User: The target is a DUF503 domain-containing protein: MSDALRKLLRESAQAPAINPHIGVLTLHFQLYACDDLKAKRKVFAPLKTIWGKEPDLAVAETDHQDILDCATWTVVALGSSSQQISQRLDQVEKAINERIDAAILDVDRQLL

The starting minibinder is: MSKAEFWARLKDAEIVIDDDVTLRLIDDDDNPIRRKMEATYADGRTEEIFAKLFPSKEGFALGFKNLPGRPNGLYELEPIPGTDNYKLRFVPPQ

A model of the two together, with the target as the first chain:
């Protein structure tokens, strides 16, 4: 039983399944001279209006929503392979750095 | 000082990083906030590095990402005595 059960679980985990490939990009920003939360949201609005409208991406502020001098935003990419997602997130990260008027302090990635 | 005047000070100057890397402004863009710079390494390699201009207590600071051996974030320019060039002083996050 124990050995047969282990084998069955391995085979079920390897059974053909249609699973999307998912990548997560989290960006940690520093802001300077920001006077209120309205001004802060204006700085980051392009994340929603540009990348948040891409059909393969989801974008949200994931931490520090009520703090004026920092922000944390997460981008999730859906794709057909880990390589495709990695290339997509490289392009997105570069474009965000070139467009958003805040300093990027740290970047985290996870492929699921 | 204006943003244009800040960038004009860098037109004919270099920013020196750890004696091994220099940055020069690529003078083909009038964007007041975001400019490309060319990094030249000790071995002669070059690459583009994107600089962003931010307000600071003493005027302006430059934001960099992926500077070799340096944290991401804001830097203030510090004149190098006896030259027309600058080095970078990291401005820690608040």
């Amino acid at each position: 039983m124990s050995d047969a059960l282990r084998k069955l679980l391995r085979e079920s985990a390897q059974a053909p399944a249609i699973n999307p490939h998912i990548g997560v990009l989290t960006l940690h920003f520093q802001l300077y001279a920001c006077d209120d939360l309205k001004a802060k949201r204006k700085v980051f609005a392009p994340l929603k209006t540009i990348w948040g409208k891409e059909p393969d991406l989801a974008v949200a502020e994931t931490d520090h929503q009520d703090i004026l001098d920092c922000a944390t935003w997460t981008v999730v990419a859906l794709g057909s392979s880990s390589q495709q997602i990695s290339q997509r997130l490289d392009q997105v990260e570069k474009a965000i750095n070139e467009r958003i008027d805040a300093a990027i302090l740290d970047v985290d990635r996870q492929l699921l | 000082m204006s943003k244009a005047e800040f960038w004009a000070r860098l037109k004919d100057a270099e920013i020196v990083i750890d004696d091994d890397v220099t940055l020069r402004l690529i003078d083909d863009d009038d964007n007041p906030i975001r400019r490309k710079m060319e990094a030249t390494y000790a071995d002669g390699r070059t690459e583009e590095i994107f600089a962003k201009l931010f307000p600071s207590k003493e005027g302006f600071a430059l934001g960099f990402k992926n500077l070799p051996g340096r944290p991401n974030g804001l830097y203030e320019l510090e004149p190098i005595p006896g030259t027309d060039n600058y080095k970078l002083r990291f401005v820690p996050p608040q």

Reply: All structures and binding outcomes here are computed, not measured.

User: Binder F50, on strand 4, rests against target E98. What does F50T do?

Reply: It scores about level with the parent sequence, which stays. Threonine only grazes target N97 and E98, while binder K52 and N72 gain hydrogen bonds. The ring seems dispensable.

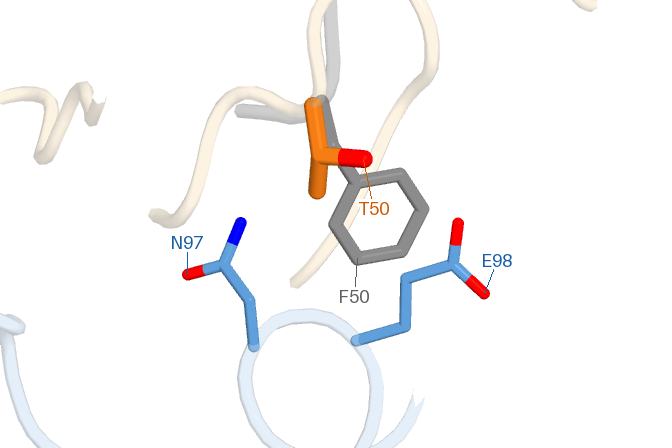
F50T near target N97 and E98, with the old side chain gray, the new one orange and target residues blue. Only one of the repeated predictions is pictured each time, with dashes for its possible hydrogen bonds; a bond that most other predictions lack is treated as absent in the text.

User: What about F50Y/P55I/N72W/G73Y? Besides F50 meeting target E98, binder P55 touches target A33, loop residue N72 touches L105, and G73 on strand 6 skims A103 to L105.

Reply: Predicted affinity decreases, and the model cannot place the binder reliably. Large rings at 72 and 73 may crowd the target strand, though no replacement is tested alone.

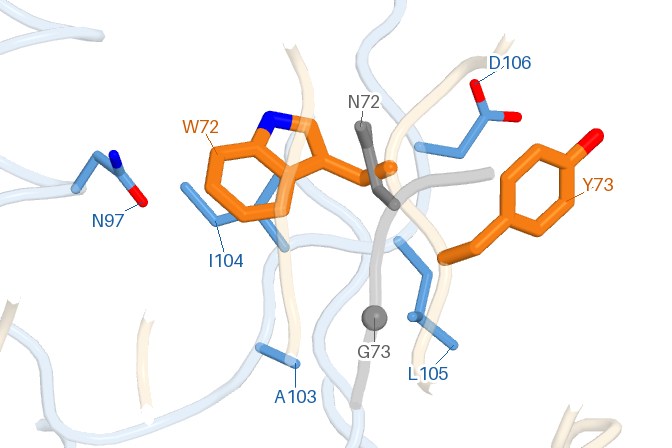
N72W and G73Y beside target A103, I104 and L105.

User: Binder E76, on strand 6, has no lasting target contact. How does E76L fare?

Reply: It is far more likely to bind, by the model, and becomes the parent sequence. Leucine lightly touches target Y32, and a nonpolar neighbor probably suits that ring better than a carboxylate. Binder K3 also gains a salt bridge to target D101, and binder I33 reaches E98 and R99, while F50 loses E98.

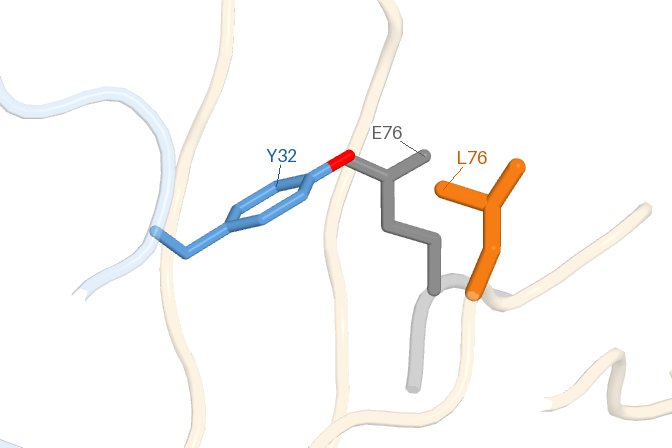
E76L near target Y32, with the old binder laid onto the new pose.

User: Next is N31K/R34W/F54A/K65F. In the binder's loops, N31 brushes target E98, R34 forms a salt bridge with it, and K65 touches I104. F54, on strand 4, covers target Y32 and D101 to A103.

Reply: This scores far below the parent sequence, with no dependable placement. Losing the salt bridge or the ring at 54 could each matter, but their effects cannot be separated.

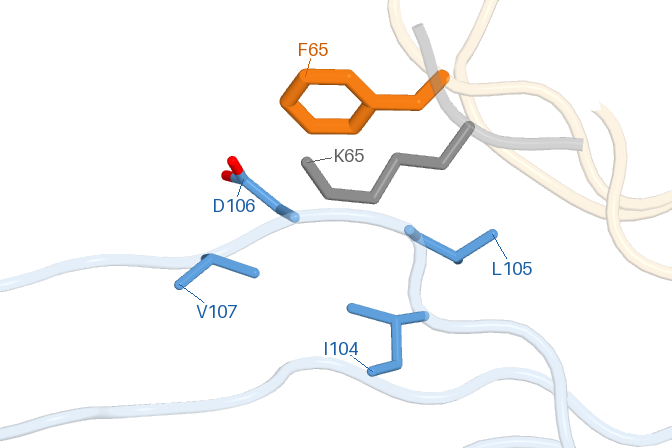
K65F beside target I104 to V107.

User: And F54N/K65Y/P93E/Q94F? F54 and K65 have those same contacts. At the binder's tail, P93 grazes target Q30 and L105, and Q94 touches D69.

Reply: Predicted affinity decreases sharply, and the complex is again uncertain. Polar asparagine may be a poor cover for target A102 and A103, although the other replacements could be responsible.

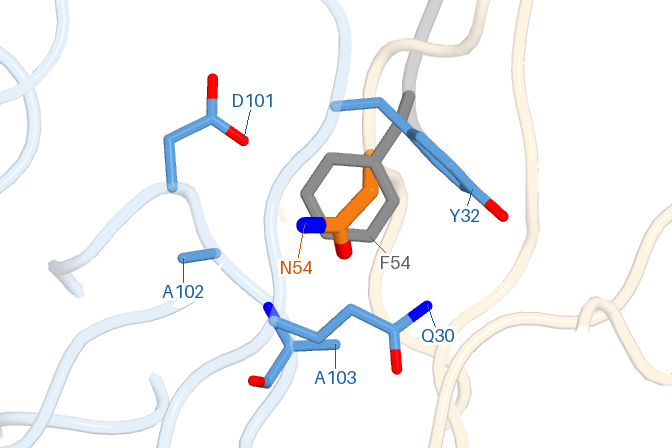
F54N among target Y32, D101, A102 and A103.

User: Binder K52, on strand 4, hydrogen-bonds to the backbone of target N97, I100 and A102, and to N97's side chain. What happens with K52F?

Reply: The variant is far less likely to bind, by the model, which finds no convincing pose. Lysine's ammonium group probably caps exposed carbonyl oxygens where the target helix ends, something a phenyl ring cannot do.

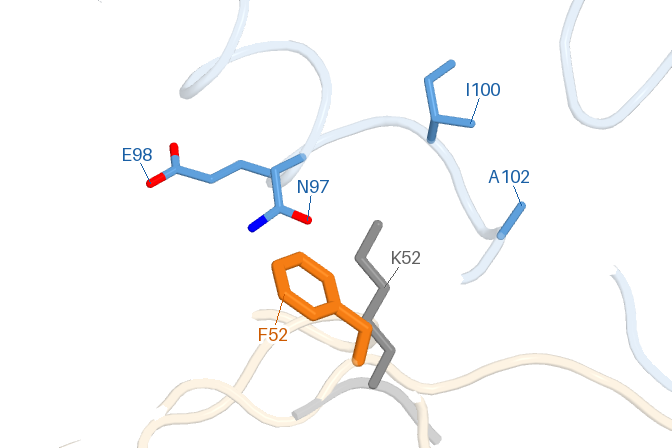
K52F near target N97, I100 and A102, with the variant laid onto the earlier design's pose.

User: Binder I33, in a loop, lies against target E98, R99 and D101. What does I33M give?

Reply: A large decrease in predicted affinity. Methionine touches target R99, I100 and D101 but leaves E98, and binder F54 loses Y32. The longer, unbranched chain may shift how the binder sits.

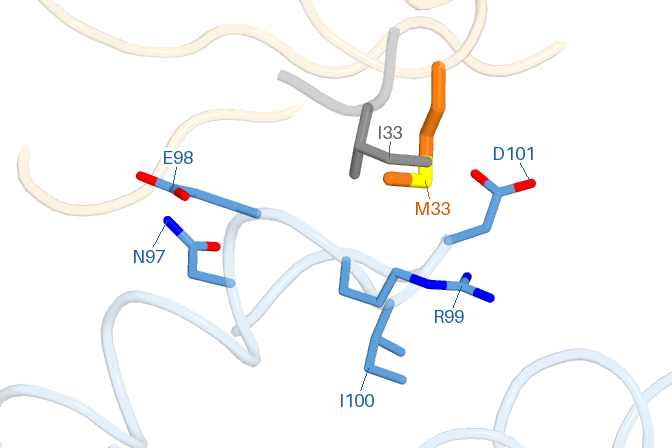
I33M beside target E98 to D101.

User: What about F54I alone, replacing the binder ring that covers target Y32 and D101 to A103?

Reply: It scores above the parent sequence and takes its place. Isoleucine sits on target A102 and A103, binder P55 reaches D101, and binder K57 forms a salt bridge with D35. Binder K3 loses its bridge, and I33 loses R99 and D101. A compact side chain branched near the backbone may let the neighboring loop settle closer.

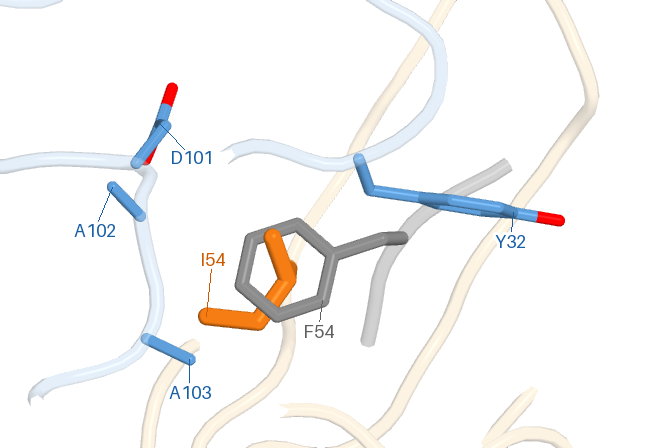
F54I among target Y32, D101, A102 and A103.

User: Binder L74, on strand 6, touches target Q30 and Y32 and makes a backbone hydrogen bond with Q30. How does L74F compare?

Reply: Predicted affinity decreases greatly, and no reliable arrangement emerges. The ring may be too bulky to let the backbone stay within reach of Q30.

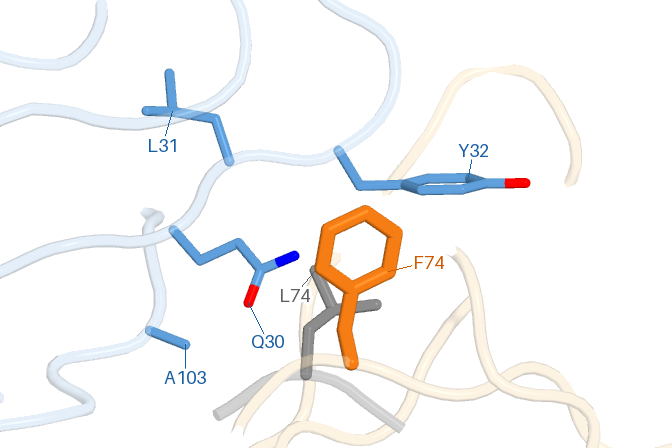
L74F beside target Q30, L31, Y32 and A103.

User: Binder A61, on strand 5, also meets target Y32. What comes of A61E?

Reply: By the model, it is much less likely to bind, and its position on the target is unresolved. Glutamate probably brings too much bulk and charge to a snug, nonpolar contact.

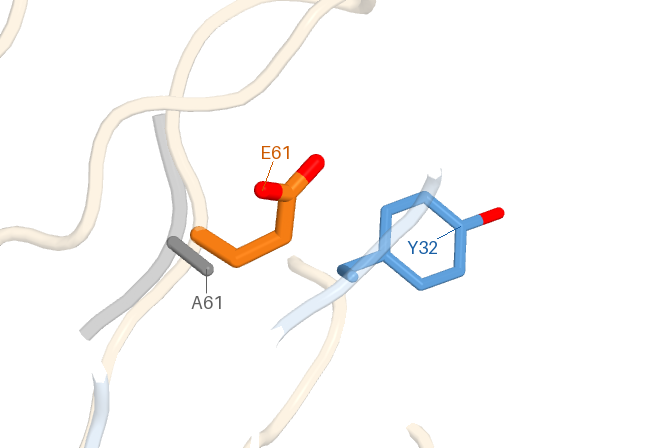
A61E beside target Y32.

User: Binder I54 now rests on target A102 and A103. What about I54L?

Reply: It scores far below the parent sequence. Leucine keeps both contacts and adds target D101, but binder K57 loses close contact with D35, and binder E58 leaves target A33. Moving the branch outward may displace that loop, so shape seems to matter beyond hydrophobicity.

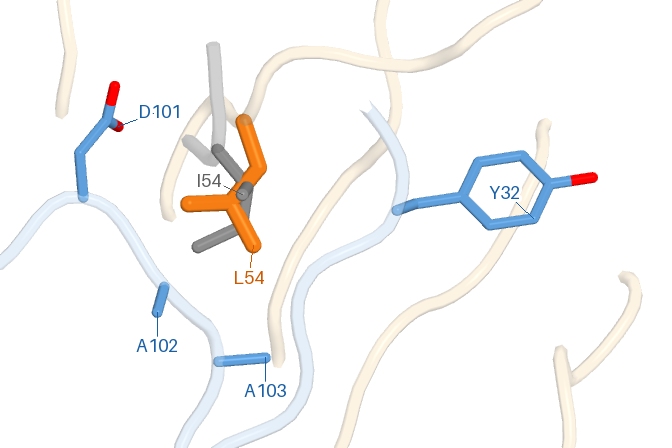
I54L among target Y32, D101, A102 and A103.

User: Next comes K52S/K57E/G73A/L76M. Binder K52 bonds to target N97, I100 and A102, K57 touches A33 and pairs with D35, G73 skims Q30 and A103 to L105, and L76 touches Y32.

Reply: Predicted affinity decreases steeply, leaving no trustworthy pose. Serine is probably too short for lysine's hydrogen bonds, and glutamate at 57 could repel target D35, but neither effect is isolated.

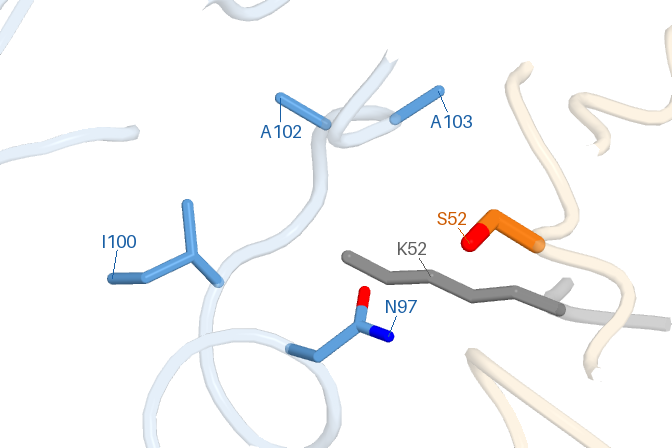
K52S near target N97, I100, A102 and A103.

User: Binder P92, in the tail, has only a faint contact with target Q30. What does P92E do?

Reply: It makes binding much less likely, by the model. Glutamate brushes target Q30 and D69, and binder L74 gains L31 and A103. These contacts don't explain so large a drop, though a looser tail or repulsion from D69 might contribute.

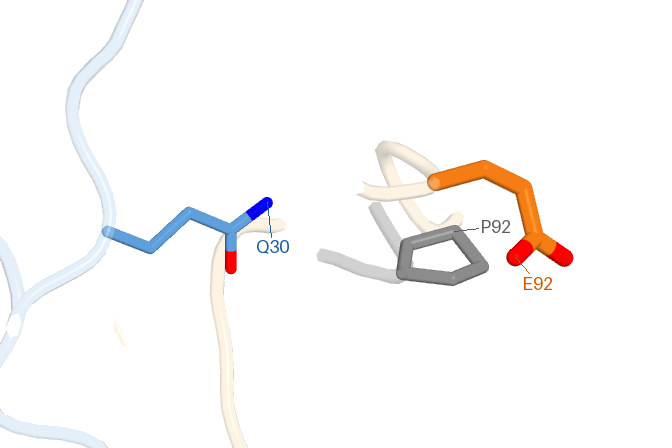
P92E near target Q30.

User: And I33A/K52F/A61L/L74F? Binder I33 now just grazes target E98, K52 bonds to N97, I100 and A102, A61 meets Y32, and L74 meets Q30 and Y32.

Reply: The combination scores far below the parent sequence and cannot be placed with confidence. K52F and L74F each caused a large drop alone, so this says little about the other replacements.

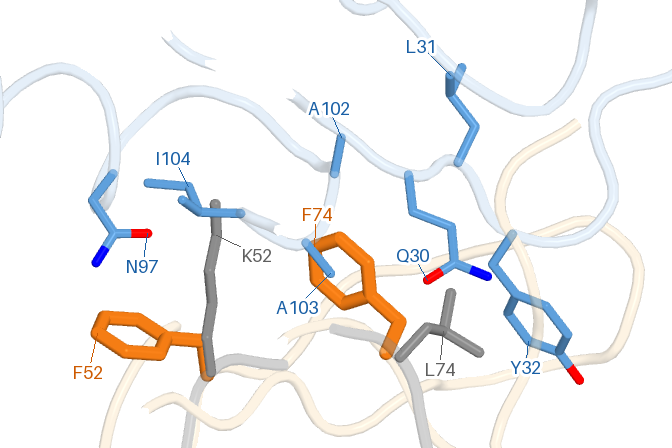
L74F and K52F near target Q30, Y32, N97 and A102, with the variant laid onto the earlier design's pose.

User: What about M1E/I33L/F64I/K87R? Binder M1 and strand 7's K87 make no steady target contact, I33 grazes target E98, and F64 on strand 5 brushes I104.

Reply: Predicted affinity increases, making this the parent sequence. Binder L33 sits more firmly against target E98, I64 still brushes I104, and E1 and R87 make no lasting contact. Binder L74 gains A103, while Q94 loses a backbone hydrogen bond with D69. Leucine's fit may help, but no single replacement can be credited.

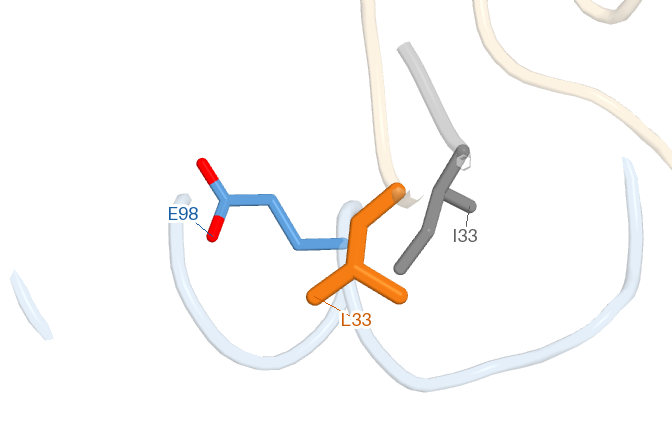
I33L beside target E98.

User: Binder L76 lies against target Y32. How does L76F fare?

Reply: It scores far below the parent sequence. Phenylalanine still touches Y32, but binder A61 loses that residue and L74 loses A103. The larger ring probably pushes its neighbors off the target.

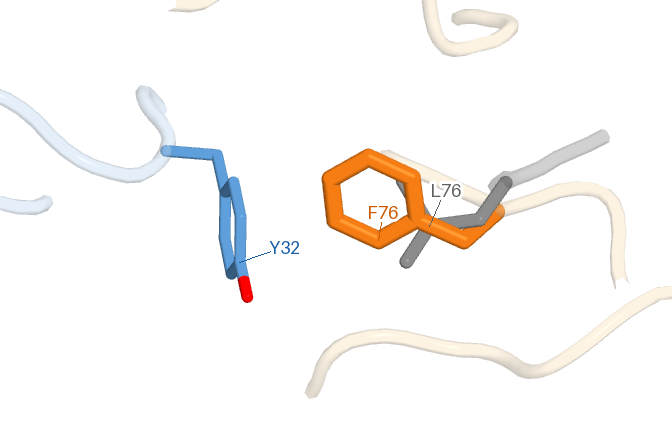
L76F beside target Y32.

User: Which design comes out best, and what does this target want?

Reply: The best carries M1E/I33L/F54I/F64I/E76L/K87R and scores far above the start, with a confidently predicted interface: ESKAEFWARLKDAEIVIDDDVTLRLIDDDDNPLRRKMEATYADGRTEEIFAKLIPSKEGFALGIKNLPGRPNGLYLLEPIPGTDNYRLRFVPPQ

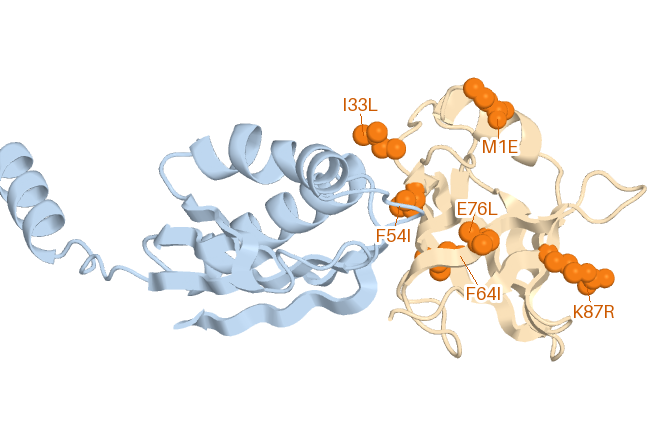
The final complex, with the target pale blue, the binder pale orange and side chains that differ from the start as orange spheres.

The predictions favor a closely fitted nonpolar patch around target Y32 and A103, made of binder I54, A61, L74 and L76. Isoleucine is preferred to phenylalanine or leucine at 54, and leucine to glutamate or phenylalanine at 76. Position 61 appears to need something small and uncharged, and 74 suits leucine better than an aromatic ring.

They also favor keeping binder K52 as a long hydrogen-bond donor to the backbone of target N97, I100 and A102. Around it, binder K3, R34 and K57 offer positive charges to target D101, E98 and D35, though none is tested alone. Hydrogen bonds involving the backbone join binder L74 and V91 to target Q30, and binder N72 to L105.

The replacements to avoid, by these predictions, are phenylalanine at 52, 74 or 76, glutamate at 61 or 92, leucine at 54, and methionine at 33, where isoleucine or leucine appears to fit.